# Designing a minibinder for MutT

The target is the DNA mismatch repair protein MutT from Mycoplasmopsis felis, possibly a single domain of it: MEDVFFEGQNGTKFKYRVSIIIKNKNKILIASDPWSNYWYLPGGKVNLSESINNAIKRELKEELDLDVKLIKKHWLVESSFFNEFNKKQYHELSIIASVIPKNKEIFEKQEIITNINGHKLTLKWININELNQINFHPKFLVSKLKRKLPENVEVFTDFN

The starting binder has 75 residues: QIQPLDPDDPEIQKKMGDPEILRSMKQHLKDGDVGMSIPAVIEQLEKLLAEAREAGDEELVAAAEEVLAVARAVQ

Here is the predicted structure of the unmutated complex.
């Protein structure tokens, strides 16, 4: 499958991804990788001709062998940023959704290490109230996750 | 926004010295998700490759060559 990709004439790259909230009581599942120094929600790029719900199901099945009962969408994040490391401008759309898992085994392990398709991830459960004590992104979610998630999709704009 | 990695950080050097972890950098390079400039990645990989060849560490040589090829292709 091919992910959604676009590069404009000026070299600006378009990215389109999903980010997934999985809760267990007051804890959420967060991820990190060897080549970044921050934590983030598990997820990934949306493929061409793939719905958001199917991208979420695919990502969770591939990374965690997790089947889901329910998917709810909460935010559309639009952002624009310059990546100083590869000298590329990015335009990104990200959907932040929550899921209810079918299978409960995911809740039994405090830490999960995966190596799928050459991607190594460390995932762990963290108390939502502790997110402000680590380098977690996106920053606006830290306060939002302490409250009831929006019933309708809200747009968050982060353009520089 | 990606936070910078320090190539001289002992933890970064340890990750680069583990062939399985090093190979995981390939996809991050393709995606632009490495917190180090491409020239710095290439420099570190060229140094690592020379050291691994001198030590006879064939697995690390193979991993470094694979990642270096990707880094040069995305430069």

The site centers on the target's Pro34–Asn37 loop. The binder's first two helices gather around Trp35 there, while its N-terminal loop reaches the target's Asn37 and Phe85. The second helix and the loop after it also meet the target's His119, Lys120, Lys45, Lys15 and Asn83.

Every structure and binding outcome here is a computed prediction, with no experiment behind it. Each design is compared with the parent sequence, meaning the best so far, and all edits are to the binder.

## 1. Position 27

Problem: Would you expect arginine in place of Gln27 to loosen the binder's hold?

Solution: No, the predicted hold is about the same. Like glutamine, this second-helix arginine rests against the target's His119, and its charge finds no steady partner. The parent sequence stays.

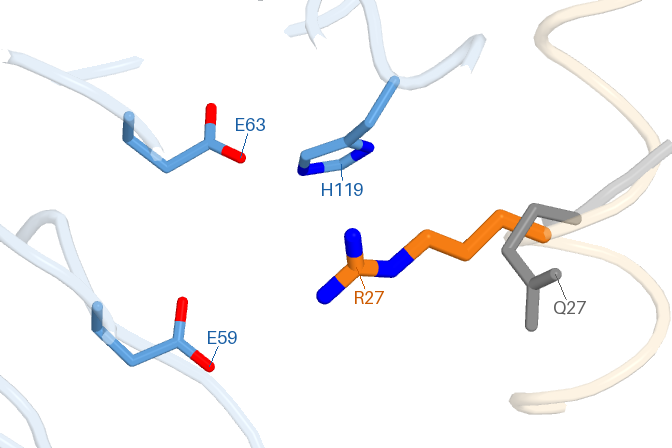
Arginine in place of Gln27 near the target's Glu59, Glu63 and His119, with the old side chain gray, the new one orange and target residues blue. The close-ups each come from a single predicted structure, whose polar contacts are dashed; the text counts only contacts that most of the models share.

## 2. Position 32

Problem: Is aspartate in place of Gly32 a predicted upgrade?

Solution: Yes, it is a predicted upgrade. The loop glycine offered a backbone hydrogen bond to the target's Asn83. Aspartate forms a salt bridge with the target's Lys13, hydrogen-bonds to its Tyr90 and makes a backbone bond to its Lys15. A carboxylate seems to suit this lysine-rich patch, even though binder Asp31 loses its salt bridge to target Lys45. The edit is carried forward.

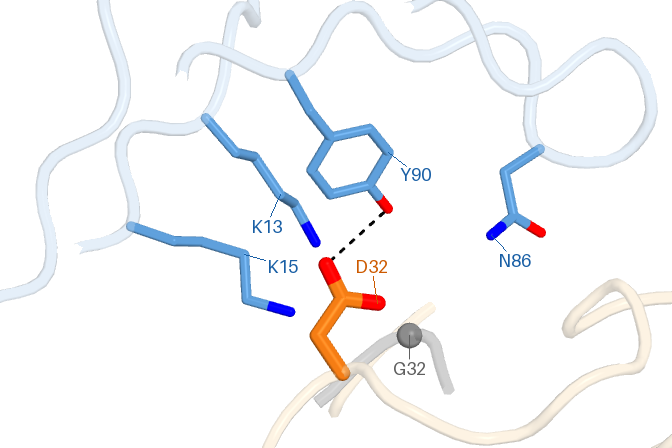
Aspartate in place of Gly32, with the target's Lys13, Lys15, Asn86 and Tyr90.

## 3. Positions 3 and 22

Problem: Could aspartate in place of Gln3, with histidine in place of Leu22, weaken the interaction?

Solution: Yes, it likely weakens it greatly. Gln3 made a backbone hydrogen bond to the target's Asn37, while Leu22, in the second helix, only grazed its Trp35. The variant cannot be placed reliably, so neither edit can be singled out. Both are dropped.

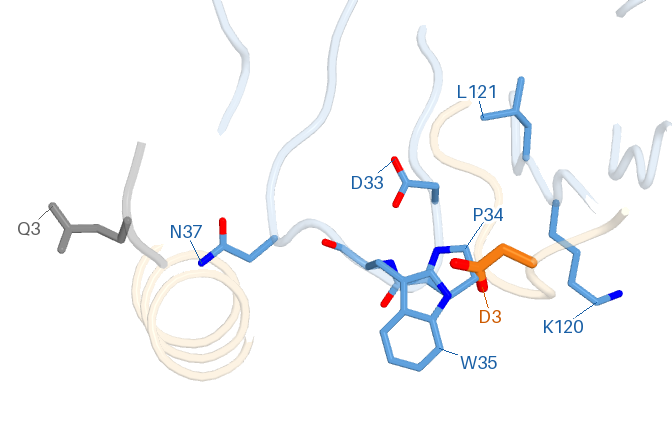
Aspartate in place of Gln3, overlaid on the parent's pose, with the target's Asp33, Pro34, Trp35, Asn37 and Lys120.

## 4. Positions 5, 32 and 35

Problem: Would you expect threonine in place of Leu5, tyrosine in place of Asp32 and valine in place of Gly35 to loosen the hold?

Solution: Yes, the predicted hold is far looser. No dependable pose emerges. Leu5 lay against the target's Trp35–Asn37, Asp32 paired with its Lys13, and Gly35 bonded backbone to backbone with its Trp35. Less hydrophobic surface, a lost charge or a stiffer loop could each contribute. The parent sequence stays.

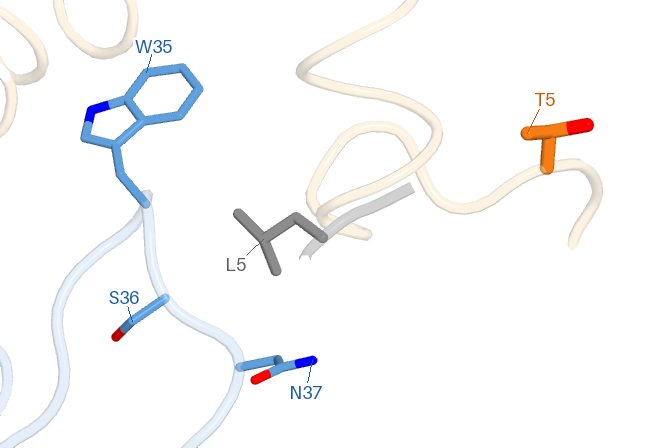
Threonine in place of Leu5, overlaid on the parent's pose, with the target's Trp35, Ser36 and Asn37.

## 5. Positions 4 and 35

Problem: Is tyrosine in place of Pro4, with methionine in place of Gly35, a predicted upgrade?

Solution: No, it is predicted to be a sideways move. Proline touched the target's Phe85; tyrosine spreads across Asn83–Phe85 and hydrogen-bonds to the backbone there. Methionine gives up glycine's bond to target Trp35, and binder Gln3 loses its bond to Asn37. Gains and losses may cancel, and neither edit is kept.

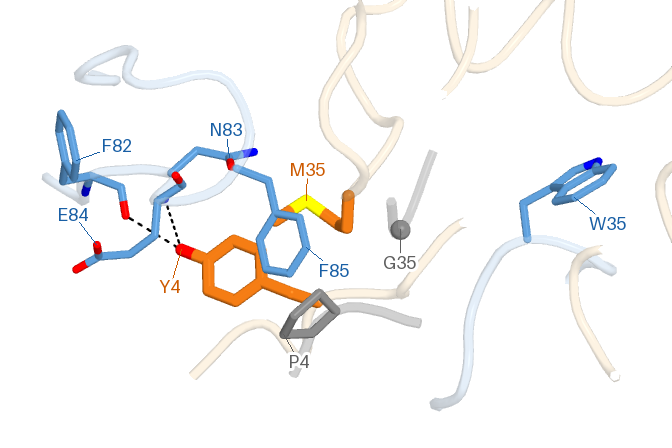
Tyrosine in place of Pro4 and methionine in place of Gly35, with the target's Trp35 and Phe82–Phe85.

## 6. Positions 20 and 27

Problem: Could isoleucine in place of Glu20, with arginine in place of Gln27, weaken the interaction?

Solution: Unlikely; it should strengthen it. Isoleucine trades glutamate's polar bonds to the target's Asn115 and Lys120 for packing on Lys120. Arginine, still against the target's His119, now hydrogen-bonds to it and to the Gly43 backbone, and forms a salt bridge with Glu63. Arginine alone made no real difference in design 1, so Ile20 or the inherited Asp32 may help position it. Both edits are carried forward.

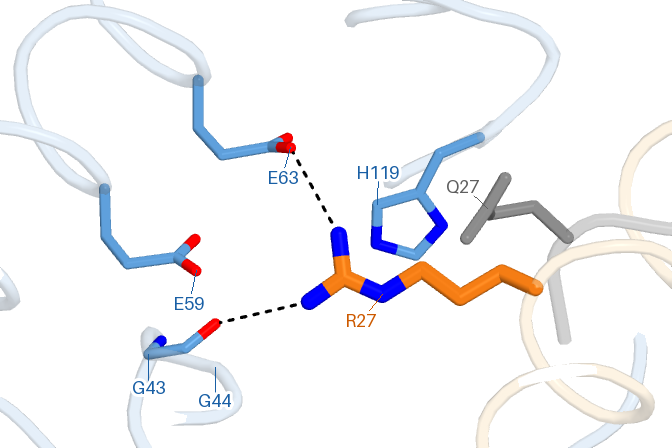
Arginine in place of Gln27, with the target's Gly43, Gly44, Glu59, Glu63 and His119.

## 7. Positions 25 and 30

Problem: Would you expect phenylalanine in place of Met25, with glutamate in place of Lys30, to loosen the hold?

Solution: Yes, the predicted hold loosens. Both sit in the second helix. Phenylalanine lies against the target's Trp35 as methionine did, and position 30 still only brushes its Lys45. Binder Arg27 loses its bond to target Gly43, but the edited residues' own contacts do not explain the decline. The parent sequence stays.

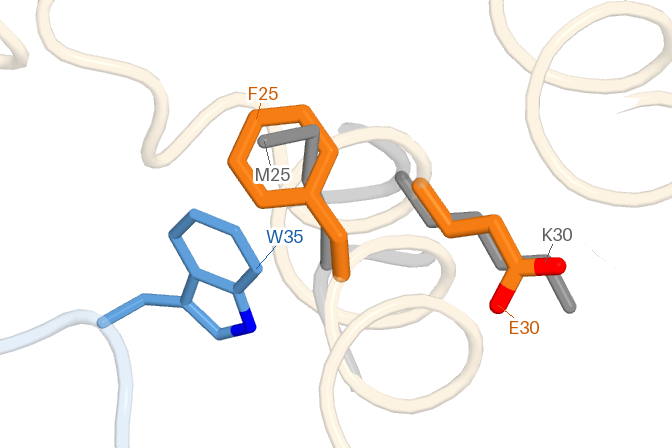
Phenylalanine in place of Met25 and glutamate in place of Lys30, with the target's Trp35.

## 8. Positions 2 and 12

Problem: Is asparagine in place of Ile2, with valine in place of Ile12, a predicted upgrade?

Solution: No, it is a predicted downgrade. Ile2 packed against the target's Asn83 and Phe85, whereas asparagine makes only glancing contacts here, perhaps leaving its amide without a partner. Position 12, in the first helix, has no lasting target contact either way. Binder Arg27 again loses its bond to target Gly43. Neither edit is kept.

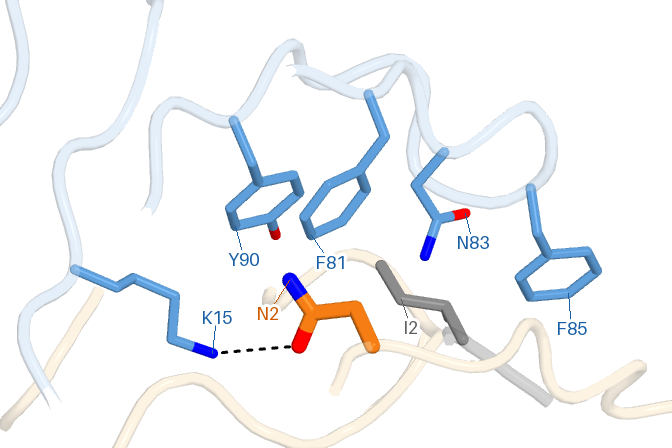
Asparagine in place of Ile2, with the target's Lys15, Phe81, Asn83, Phe85 and Tyr90.

## 9. Positions 23 and 27

Problem: Could phenylalanine in place of Arg23, with methionine in place of Arg27, weaken the interaction?

Solution: Yes, it likely weakens it severely. The binder has no trustworthy placement. Arg23 only skimmed the target's Gly118, but Arg27 bonded to its Gly43, Glu63 and His119, a network methionine cannot reproduce. That loss is a plausible cause, though the edits are not separated. The parent sequence stays.

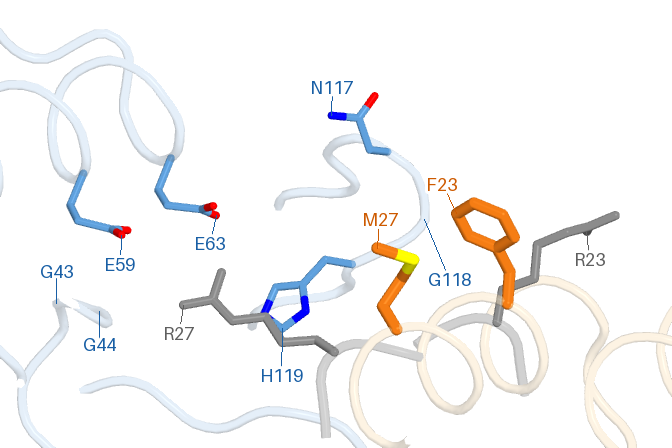
Methionine in place of Arg27 and phenylalanine in place of Arg23, with the target's Gly43, Glu59, Glu63, Gly118 and His119.

## 10. Positions 25 and 37

Problem: Would you expect phenylalanine in place of Met25, with proline in place of Ser37, to loosen the hold?

Solution: No, it is predicted to tighten it. Phenylalanine keeps the contact with the target's Trp35. Serine hardly reached the target's Phe85, while proline settles against its Asn86 and may steady the binder's loop. Phe25 also appeared in design 7, so its effect seems to depend on its company. Both edits are carried forward.

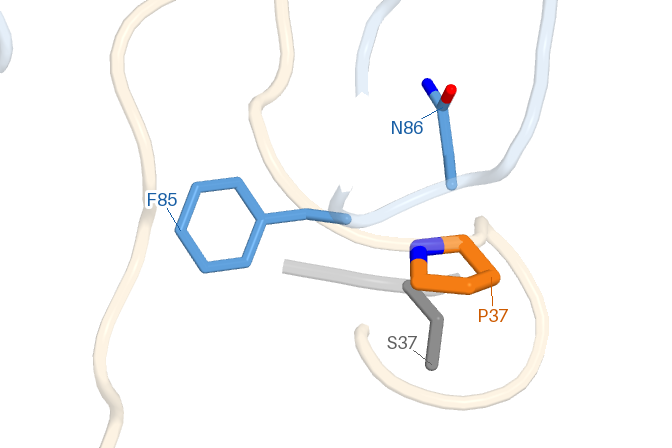
Proline in place of Ser37, with the target's Phe85 and Asn86.

## 11. Positions 3 and 16

Problem: Is leucine in place of Gln3, with serine in place of Met16, a predicted upgrade?

Solution: No, it is a steep predicted downgrade. Gln3 hydrogen-bonded to the target's Asn37 and leaned on its Tyr38, while Met16, in the first helix, helped cover its Trp35. Leucine has no polar tip and serine little hydrophobic surface, but with no reliable pose these remain possible causes. Both edits are dropped.

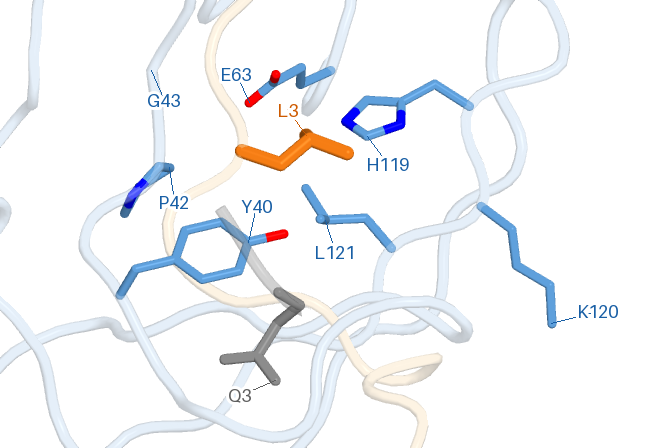
Leucine in place of Gln3, overlaid on the parent's pose, with the target's Tyr40, Pro42, Gly43, Glu63 and His119.

## 12. Positions 2, 12 and 30

Problem: Could asparagine in place of Ile2, valine in place of Ile12 and glutamate in place of Lys30 weaken the interaction?

Solution: Unlikely; together they should strengthen it. Isoleucine packed on the target's Phe81, Asn83 and Tyr90; asparagine now hydrogen-bonds to Asn83 and the Phe82 backbone, and lies against Phe85. Next door, binder Gln3 shifts to bond with the backbone of target Trp35 and Asn37. Valine mostly withdraws from that Trp35, and glutamate keeps lysine's backbone bond to target Lys45.

Each edit appeared in design 7 or 8, where predicted binding fell. The new combination, on a parent with Phe25 and Pro37, may let the N-terminal loop seat differently. All three are carried forward.

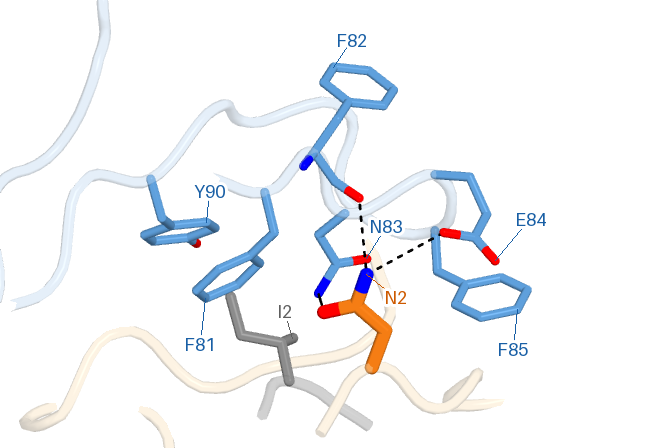
Asparagine in place of Ile2, with the target's Phe81–Phe85 and Tyr90.

## 13. Positions 24 and 27

Problem: Would you expect valine in place of Ser24, with aspartate in place of Arg27, to loosen the hold?

Solution: Yes, the predicted hold loosens drastically. The pose becomes uncertain. Valine lacks the hydroxyl with which Ser24 can hydrogen-bond to the target's Trp35. Arg27 formed salt bridges with the target's Glu59 and Glu63, which would probably repel aspartate. Either change could matter, and the parent sequence stays.

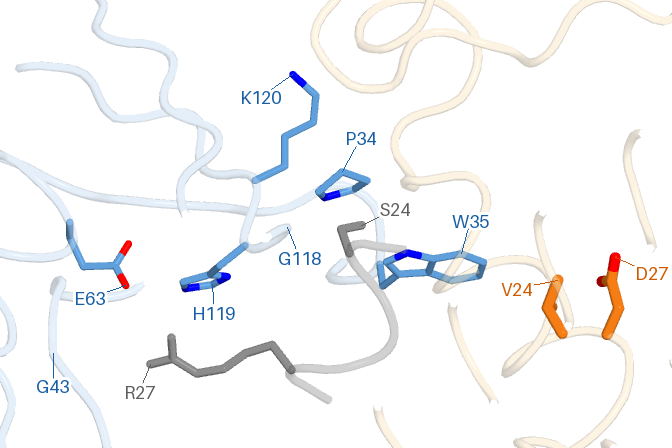
Aspartate in place of Arg27 and valine in place of Ser24, overlaid on the parent's pose, with the target's Trp35, Gly43, Glu63 and His119.

## 14. Positions 1 and 36

Problem: Is asparagine in place of Gln1, with histidine in place of Met36, a predicted upgrade?

Solution: No, it is a large predicted downgrade. Gln1 lay against the target's Tyr38 and hydrogen-bonded to its His137; the shorter asparagine merely brushes Tyr38. Binder Asn2 also loses its bonds to the target's Phe82 and Asn83. Loop position 36 stays marginal, so a dislodged N-terminus is a plausible, unproven explanation. Neither edit is kept.

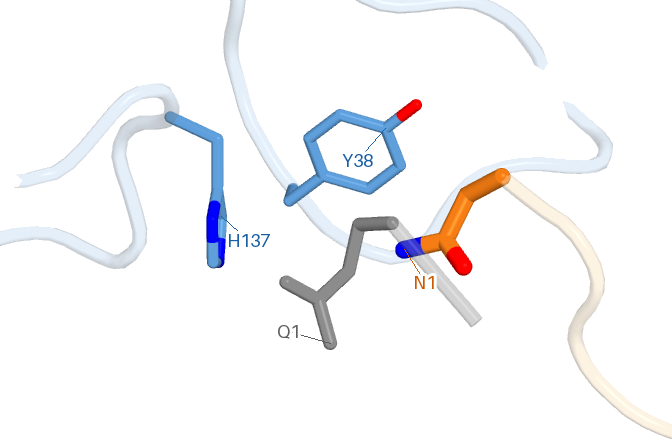
Asparagine in place of Gln1, with the target's Tyr38 and His137.

## 15. Positions 3 and 16

Problem: Could leucine in place of Gln3, with valine in place of Met16, weaken the interaction?

Solution: Yes, it likely weakens it sharply. No convincing pose is found. Leucine cannot mimic the amide of Gln3, which bonded to the backbone of the target's Trp35 and Asn37. Valine is hydrophobic but may be too short to reach that Trp35 as methionine did. The parent sequence stays.

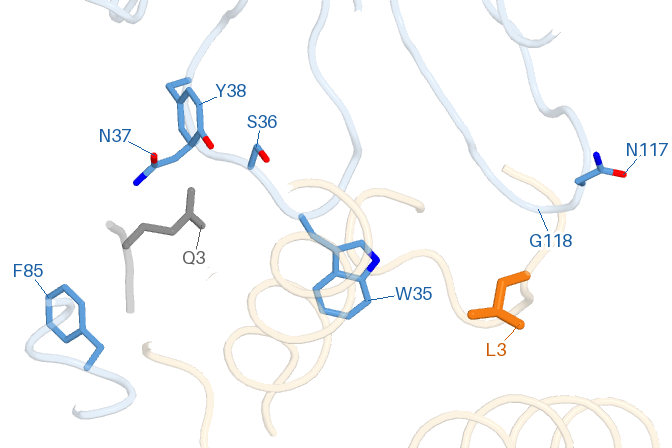
Leucine in place of Gln3, overlaid on the parent's pose, with the target's Trp35–Tyr38 and Phe85.

## 16. Position 3

Problem: Would you expect lysine in place of Gln3 to loosen the hold?

Solution: Yes, the predicted hold is much looser. Lysine only grazes the target's Asn37, giving up glutamine's bonds to the loop backbone, and binder Gln1 loses the target's Tyr38 and His137. This lone edit shows that position 3 matters in this parent. A neutral amide, able to donate and accept hydrogen bonds, seems to fit best, consistent with the aspartate and leucine designs. The edit is dropped.

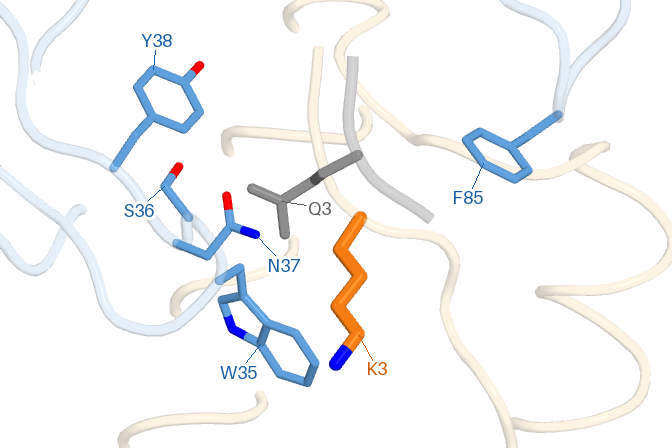
Lysine in place of Gln3, with the target's Trp35–Tyr38 and Phe85.

## 17. Positions 15 and 30

Problem: Is leucine in place of Lys15, with glutamine in place of Glu30, a predicted upgrade?

Solution: No, it is a major predicted downgrade. In the first helix, leucine still packs on the target's Pro34 and Trp35 but lacks lysine's hydrogen bond to the Pro34 backbone. Glutamine loses the backbone bond to target Lys45. Binder Gln1 and Asn2 shed bonds too, suggesting a wider shift that cannot be pinned on either edit. The parent sequence stays.

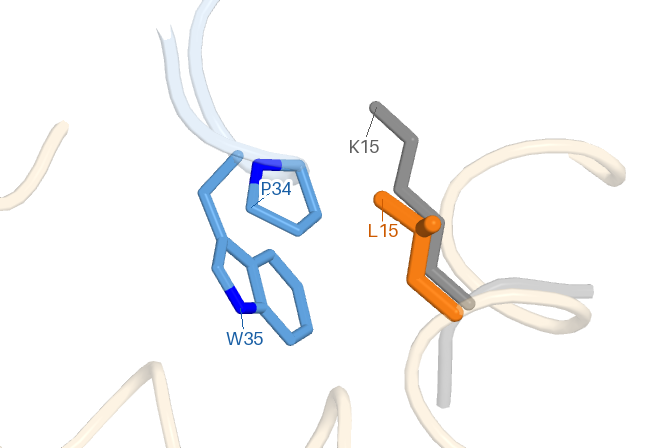
Leucine in place of Lys15, with the target's Pro34 and Trp35.

## What this target wants

Design 12 is the best overall, with a confidently modelled interface and far better predicted binding than the start. It carries Asn2, Val12, Ile20, Phe25, Arg27, Glu30, Asp32 and Pro37: QNQPLDPDDPEVQKKMGDPIILRSFKRHLEDDDVGMPIPAVIEQLEKLLAEAREAGDEELVAAAEEVLAVARAVQ

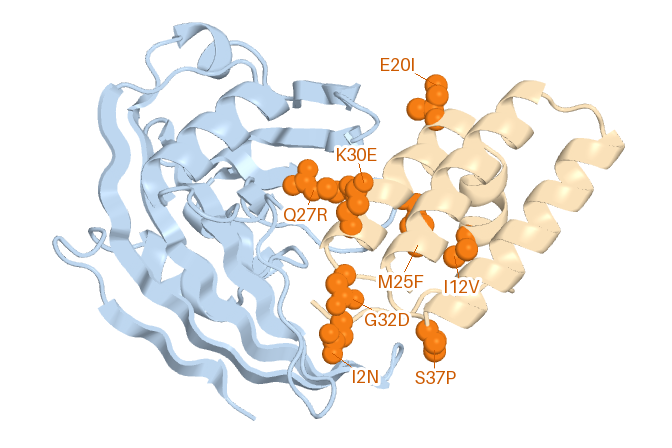
The final complex, with the target pale blue, the binder pale orange and side chains that differ from the start as orange spheres.

The predictions favor a largely hydrophobic cradle for the target's Trp35, built from binder Leu5, Met16, Ile21 and Phe25, with Lys15, Ser24 and His28 adding hydrogen bonds to that loop.

They favor complementary charges on either side. Binder Arg27 reaches the target's Glu59 and Glu63. Binder Asp32 sits by the target's Tyr90 and a lysine, Lys88 in the final model, while Asp31 pairs with target Lys45.

At the N-terminus they favor amides: Gln1 for the target's His137, Asn2 for its Phe82 and Asn83, and especially Gln3 for the backbone of its Trp35 loop. Binder Pro37 adds packing on target Asn86.

They argue against lysine at position 3. Less directly, since these edits came with others, they discourage leucine or aspartate there, shortening Gln1 or Met16, removing the polar groups of Lys15 or Ser24, and losing the charge of Arg27 or Asp32. Context matters throughout: Asn2, Val12, Phe25 and Glu30 each appear in both a predicted loss and a predicted gain, so judge them in combination.